Substitutions in a nanobody against a bacterial acyl-CoA thioesterase

The target, a bacterial acyl-CoA thioesterase: MAGSVETYRGVAYPWLCDSMGHMNTQFYAMLFDGAGFHFLAMIAPYSELAPRRLGWADVRQTTEYKHEVRGGSLLVITTRLLKVGTSSVTYLHEMRNAESGVLHSTSELVTVLFDLDARKAAPLDAAARARASTLLA

The starting nanobody, numbered sequentially rather than by an antibody scheme: EVQLVESGGGLVQTGGSLRLSCTASGSISSLYEMGWYRQVPGTQYELVAGIIAGIITYYEDSVKGRFTISRDNAKNTLYLQMNSLKPEDTGMYYCAGREFGLWFFSWGQGTQVTVSS

Here is the predicted structure of the unmutated complex.
């Protein structure tokens, strides 16, 4: 898909599955968490944010579970930037079976840049906005 | 922001053991990811061990089999059991953690571990 980037890969390890052999929501969350780290760094690297006492913080997340993941499945997450606000980004993760292409789950997030000292949203700087614009393509 | 406080560091001979503890100002069970990092002055922080969702653990290669990370929610404490200590394990050890949906870590002030030959 145009504008989508691969942000994570994983395996549905059996110990992360329920008694019916289906991956529990905890592992879905773990994979999406990893994808979020990779994707947000593409907009504003954590090495640049930490010294300025800035960080990313989620405001809204909507997750849909479309097809069950069975133990042993190979999983890939791609991420697409949907919107860039003054202090926020909206993006969509799609988790697919790496072999079959079946769409297992989606997660849409609104994440804000946050000033840790002032405890409020902070605007994206020019560098972050430039990186985000390349991802919107 | 959660406050984290480490303890249990000290001086120990090669081959000895130490157990580090980290307590949180709030409930430790609310922290999605926690870990131990170490630094020798003038170097970058090095991940030692981590725990995600209270159950998934990971370790730096040089400490595998010797160190164990664990979390006890009832005692509100994260532990690092360090066995078979070597001089290269010497450093300042920091506890770090974050809540789900926050993409930055809170850090403790550190506890010194010194392993003599």
């Amino acid at each position: 898909m145009a504008g989508s980037v691969e942000t994570y890969r994983g395996v549905a390890y059996p110990w992360l599955c329920d008694s019916m052999g289906h991956m529990n929501t905890q592992f879905y969350a773990m994979l999406f968490d990893g994808a979020g780290f990779h994707f947000l760094a593409m907009i504003a690297p954590y090495s640049e944010l930490a010294p300025r006492r800035l960080g990313w913080a989620d405001v809204r997340q909507t997750t849909e579970y479309k097809h069950e993941v069975r133990g042993g499945s190979l999983l890939v997450i791609t991420t697409r930037l949907l919107k860039v606000g003054t202090s926020s980004v909206t993006y969509l993760h799609e988790m697919r079976n790496a072999e079959s292409g079946v769409l297992h789950s989606t997660s849409e997030l609104v994440t804000v840049l946050f000033d840790l000292d002032a405890r409020k949203a902070a605007p994206l700087d020019a560098a972050a906005r430039a990186r985000a614009s390349t991802l919107l393509a | 922001e959660v406050q984290l406080v480490e303890s249990g560091g000290g001086l120990v001979q090669t081959g000895g053991s130490l157990r580090l503890s980290c307590t949180a100002s709030g409930s430790i069970s609310s922290l999605y990811e926690m870990g131990w990092y170490r630094q020798v002055p003038g170097t970058q922080y090095e991940l030692v061990a981590g725990i995600i969702a209270g159950i998934i653990t990971y370790y730096e290669d040089s400490v595998k089999g010797r160190f164990t990370i664990s979390r006890d929610n009832a005692k509100n404490t994260l532990y690092l059991q360090m066995n078979s200590l070597k001089p290269e394990d010497t450093g300042m050890y920091y506890c770090a953690g974050r809540e789900f949906g926050l993409w930055f870590f809170s850090w403790g002030q550190g506890t010194q571990v010194t392993v003599s030959s």

All structures and binding effects described here are computed predictions, not laboratory measurements.

1. Tyr32 to Phe, Ala53 to Val and Phe100 to Ile in the binder: keep or toss? Toss; predicted binding worsens, and the starting design remains the incumbent. In that design, Tyr32 in CDR1 and Phe100 in CDR3 both lie against the target's Asp33, with Phe100 also reaching its Ala29, while Ala53 in CDR2 grazes its Gln26. The variant has no reliable pose. Losing a hydroxyl and a ring near the aspartate may matter, but the effects cannot be separated.

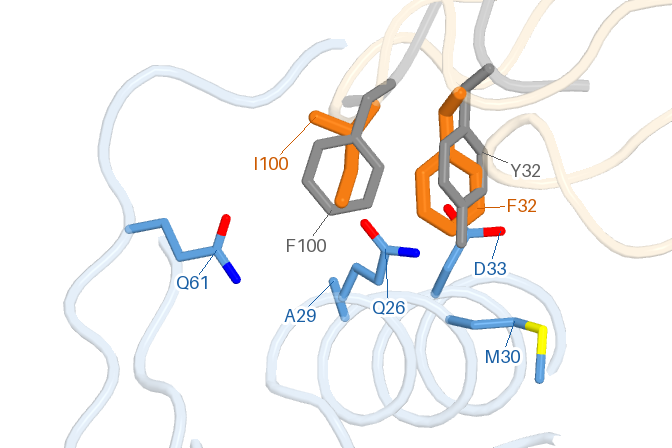
Tyr32 to Phe and Phe100 to Ile near the target's Ala29, Met30 and Asp33, with old side chains gray, new ones orange and target residues blue. Each close-up shows one of several predicted models, with close polar atoms joined by dashes; the description keeps to bonds found in a majority of the models.

2. Weaker or stronger: the binder with Ile56 to Leu, Arg98 to Ala and Gly101 to Asp? Much weaker, by prediction, with no dependable pose. In the incumbent, Ile56 in CDR2 rests on the target's Met30. In CDR3, Arg98 forms a salt bridge with the target's Asp33 and leans on its Phe37, and Gly101 hydrogen-bonds to its Asp58, backbone to backbone. Removing a positive charge and adding a negative one plausibly suits this acidic surface poorly.

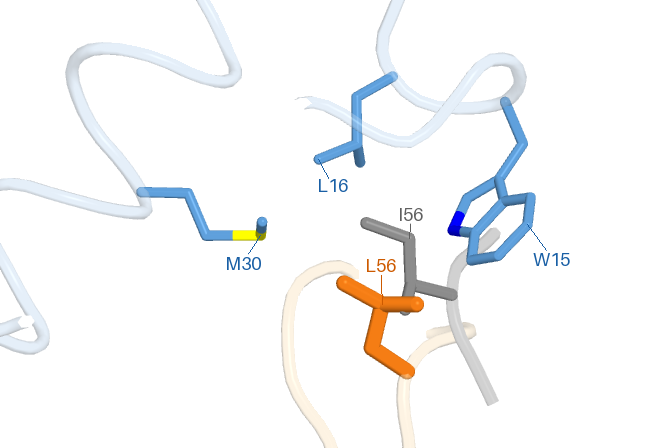
Ile56 to Leu beside the target's Trp15, Leu16 and Met30.

3. How does the variant with Ser30 to Asn, Ile55 to Leu and Ile56 to Val stack up against the incumbent? Ahead of it in predicted binding, so all three substitutions carry forward. Binder position 30 in CDR1 has no lasting target contact before or after. In CDR2, Leu55 gives up the light touch of Ile55 on the target's Gln26, and the shorter Val56 still meets its Met30. These contacts do not explain the gain.

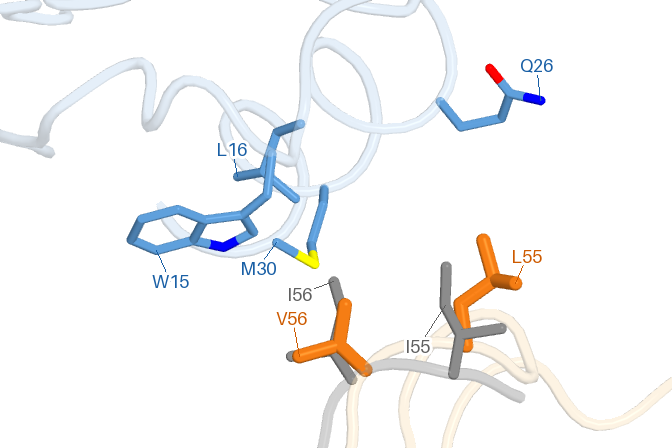
Ile56 to Val and Ile55 to Leu near the target's Leu16, Gln26 and Met30.

4. How do Tyr32 to Trp, Gly101 to Phe and Phe105 to Gly affect the binder? It probably falls far short of the incumbent, and no convincing pose emerges. Larger rings arrive at binder position 32, against the target's Asp33, and at 101, where the backbone bonds to its Asp58. Meanwhile CDR3 loses the Phe105 ring that brushes the target's Tyr46. Crowding and a looser loop are both possible causes.

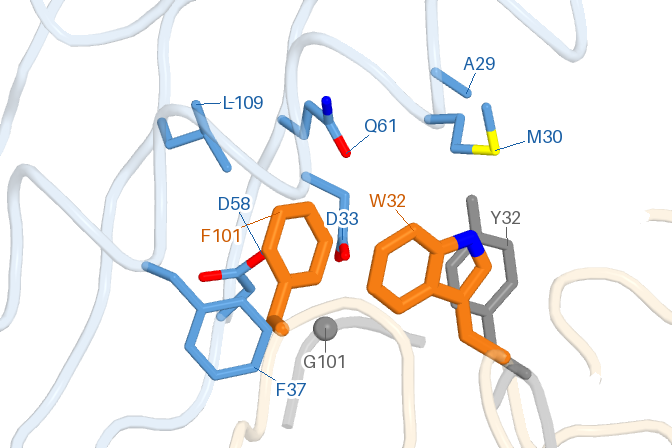
Tyr32 to Trp and Gly101 to Phe, laid onto the incumbent's pose near the target's Asp33, Phe37 and Asp58.

5. With Tyr32 to Val, Gly101 to Met and Phe104 to Trp, would the binder hold the target more firmly? No, far less firmly, the prediction says, and its placement is uncertain. The incumbent's Phe104, in CDR3, lies across the target's Gly55, Trp56 and Leu116, where tryptophan may be too bulky. Valine could also cover the target's Asp33 less well than tyrosine, and methionine could hinder the close backbone approach to its Asp58.

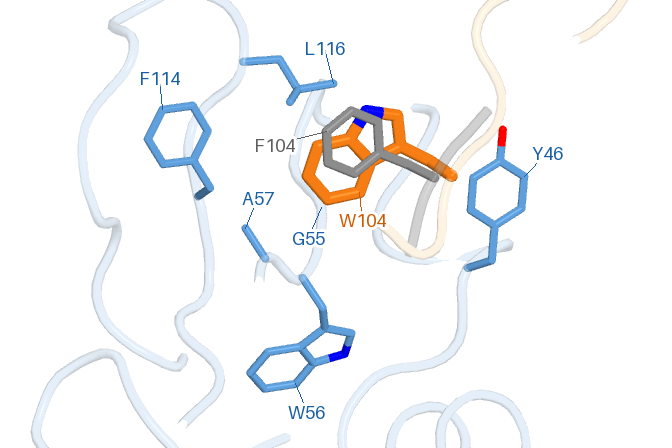
Phe104 to Trp, laid onto the incumbent's pose by the target's Gly55, Trp56 and Leu116.

6. Do Arg98 to Glu, Leu102 to Ser and Phe104 to Leu give better affinity than the incumbent has? No, much poorer predicted affinity, without a trustworthy pose. Glutamate puts a like charge where Arg98 pairs with the target's Asp33. Serine removes the nonpolar CDR3 side chain resting on the target's Ala57, and leucine offers less flat surface to its Gly55 and Trp56. Any of these could contribute.

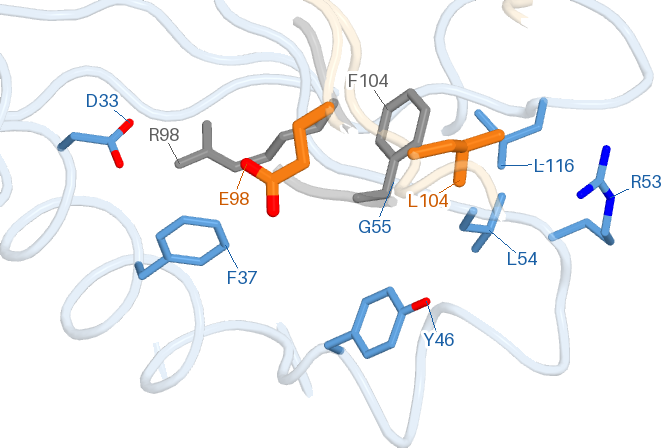
Arg98 to Glu and Phe104 to Leu, laid onto the incumbent's pose near the target's Asp33, Phe37, Gly55 and Leu116.

7. Arg98 to Phe, Phe100 to Ile and Phe104 to Arg: keep or toss? Toss; predicted binding drops sharply and the pose is unresolved. Phenylalanine cannot replace the salt bridge to the target's Asp33, and arginine brings charge to the largely nonpolar patch around its Leu116. The binder's Phe100 only skims the target's Ala29, Asp33 and Gln61 in this incumbent, so the other two substitutions look likelier causes, though none is isolated.

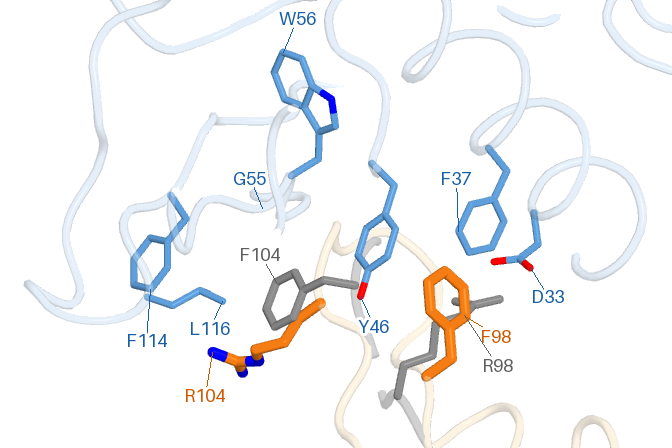
Phe104 to Arg and Arg98 to Phe, laid onto the incumbent's pose near the target's Asp33, Phe37, Trp56 and Leu116.

8. Weaker or stronger: the binder with Glu33 to Arg, Phe104 to Tyr and Phe105 to Asn? Far weaker in the model, and it docks differently. The binder's Glu33, in CDR1, sits near the like-charged Asp33 of the target, whereas Arg33 meets the target's Ala57 and forms a salt bridge with its Asp58. Asn105 hydrogen-bonds to the target's Asp33, but Tyr104 leaves the Gly55 patch and merely grazes the target's Phe37. The new polar contacts apparently do not make up for the original arrangement.

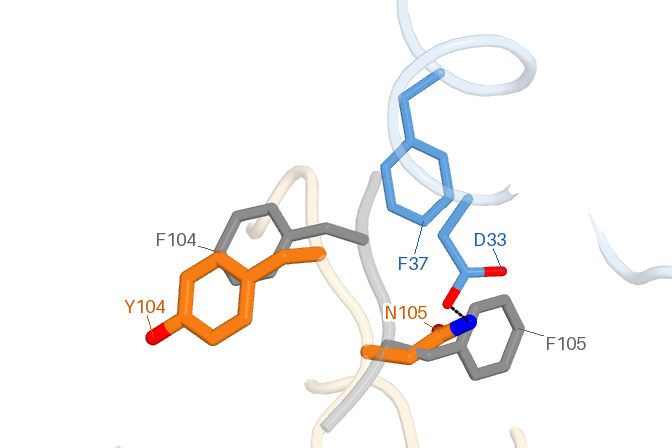
Phe104 to Tyr and Phe105 to Asn near the target's Asp33 and Phe37, with the old binder laid onto the new pose.

9. How does the Trp103 to Glu variant stack up against the incumbent? Far behind it in predicted binding, with no credible pose. Trp103 in CDR3 nestles among the target's Asp33, Gly36, Phe37, Leu40, Trp56 and Asp58, bonding to the Trp56 backbone through its own and also hydrogen-bonding to Asp58. This lone substitution suggests that the pocket needs a ring, rejects an acid between its aspartates, or both.

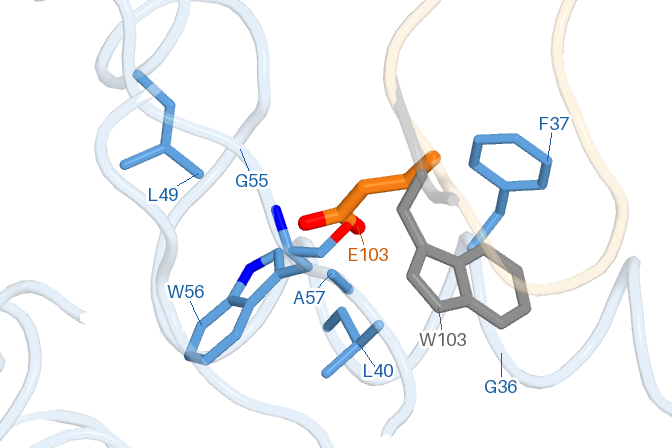
Trp103 to Glu, laid onto the incumbent's pose among the target's Gly36, Phe37, Leu40 and Trp56.

10. What do Gly101 to Tyr, Trp103 to Ala and Phe104 to Glu do for the binder? It probably underperforms the incumbent by a wide margin, and the pose changes. Neither Ala103 nor Glu104 keeps a stable target contact, and Tyr101 lies on the target's Ala41 and Met42 instead of bonding to its Asp58. Without those two aromatic side chains, CDR3 seems to lose its anchorage.

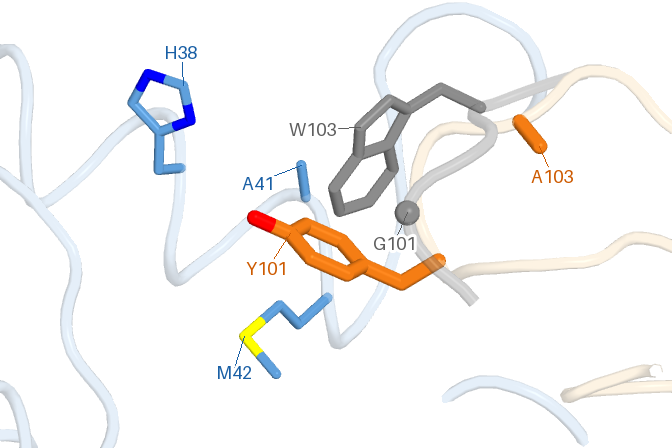
Trp103 to Ala and Gly101 to Tyr, with the target's His38, Ala41 and Met42 drawn and the old binder laid onto the new pose.

11. Would Phe105 to Ala alone make the binder hold on more firmly? No, it is predicted to hold far less firmly, and no clear pose is found. The binder's Phe105 makes only glancing contact with the target's Tyr46, too little to explain the loss. Its ring may instead support the shape of CDR3, which could also bear on trials 4 and 8.

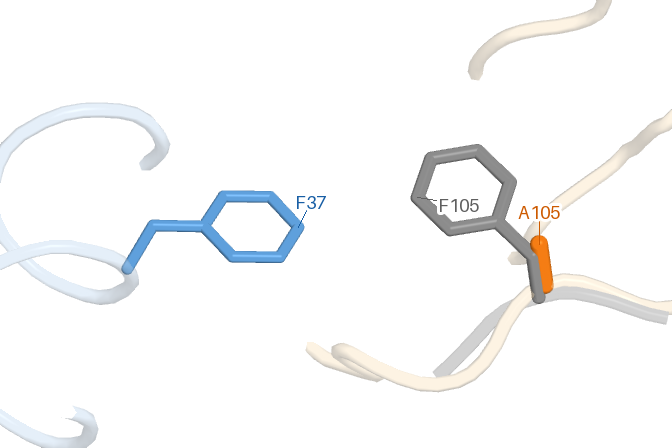
Phe105 to Ala, laid onto the incumbent's pose with the target's Phe37 drawn.

12. Do Gly101 to Asp, Leu102 to Phe and Phe105 to Gln improve affinity over the incumbent? No, computed affinity is much poorer and the pose is in doubt. Aspartate would sit by the target's Asp58, and a bulkier ring would replace the leucine on its Ala57. Given trial 11, though, losing the binder's Phe105 might be enough by itself.

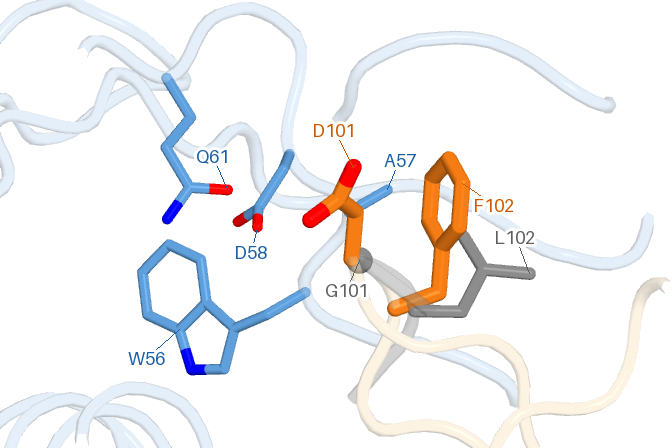
Leu102 to Phe and Gly101 to Asp, laid onto the incumbent's pose along the target's Trp56, Ala57 and Asp58.

13. Tyr32 to Arg: keep or toss? Toss; modelled binding is far worse, with no settled pose. The binder's Tyr32 lies against the target's Asp33, but an opposite charge is evidently no substitute. That aspartate already pairs with the binder's Arg98, and tyrosine's shape may matter more here than a second positive charge.

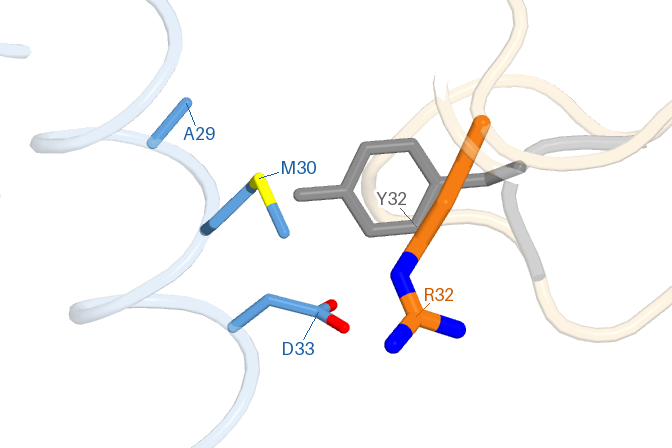
Tyr32 to Arg beside the target's Ala29, Met30 and Asp33.

14. Weaker or stronger: the binder with Trp103 to Tyr? Stronger, as predicted, and it becomes the incumbent. Tyr103 keeps the hydrogen bonds to the target's Trp56 and Asp58 and still fits against its Gly36, Phe37 and Leu40. It gives up contact with the target's Asp33 and reaches its Thr111. Unlike glutamate or alanine, tyrosine preserves an aromatic face, and its narrower ring may suit the pocket better than tryptophan's.

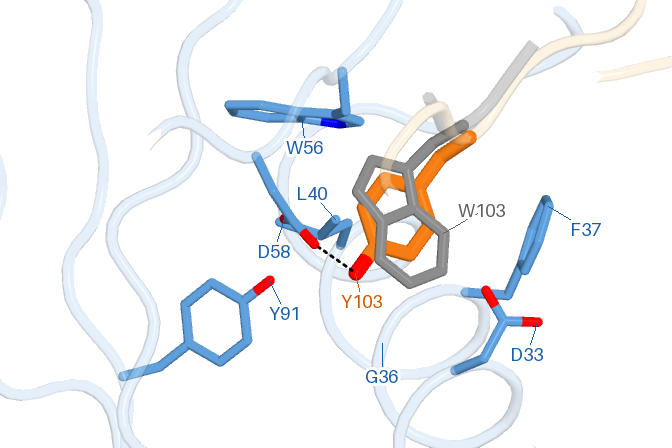
Trp103 to Tyr among the target's Gly36, Phe37, Leu40, Trp56 and Asp58.

15. How does the Ile52 to Thr variant compare with the incumbent? Behind it in predicted binding, so isoleucine stays. The binder's Ile52, in CDR2, presses on the target's Met30, which threonine only brushes. The smaller, more polar side chain probably covers the methionine less well.

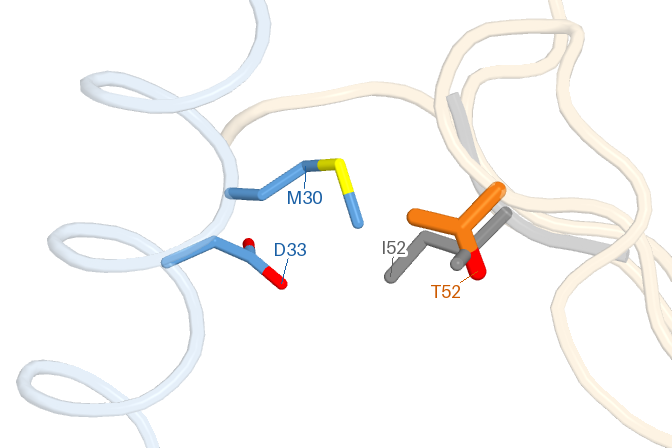
Ile52 to Thr beside the target's Met30 and Asp33.

The best design overall comes from trial 14 and carries Ser30 to Asn, Ile55 to Leu, Ile56 to Val and Trp103 to Tyr. It is predicted to bind far better than the starting nanobody, with a confidently modelled interface.

Its sequence: EVQLVESGGGLVQTGGSLRLSCTASGSISNLYEMGWYRQVPGTQYELVAGIIAGLVTYYEDSVKGRFTISRDNAKNTLYLQMNSLKPEDTGMYYCAGREFGLYFFSWGQGTQVTVSS

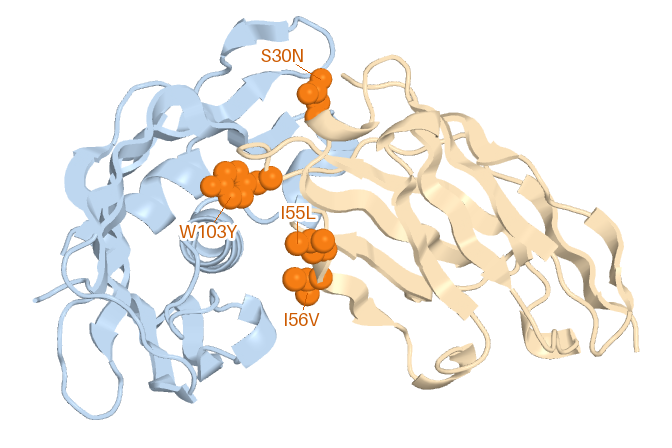
The final complex, with the target pale blue, the binder pale orange and side chains that differ from the start as orange spheres.

The predictions favor a binder whose CDR3 runs along the target's strand from Gly55 to Asp58 and places an aromatic ring, preferably Tyr103, in the pocket by its Gly36, Phe37 and Leu40. Single substitutions also support keeping the binder's Tyr32 against the target's Asp33, a nonpolar Ile52 on its Met30, and Phe105 despite its scant contact.

Other preferences rest on contacts and combined substitutions, so they are less certain: Arg98 to pair with the target's Asp33, Phe100 on its Ala29, a small Gly101 by its Asp58, Leu102 on its Ala57 and Phe104 over its Gly55, Trp56 and Leu116. The binder's framework Glu1 also forms a salt bridge with the target's Arg53 in the final model, though no trial probes it. The predictions argue against adding acids to CDR3, stripping away its rings, or trading Tyr32 for a positive charge.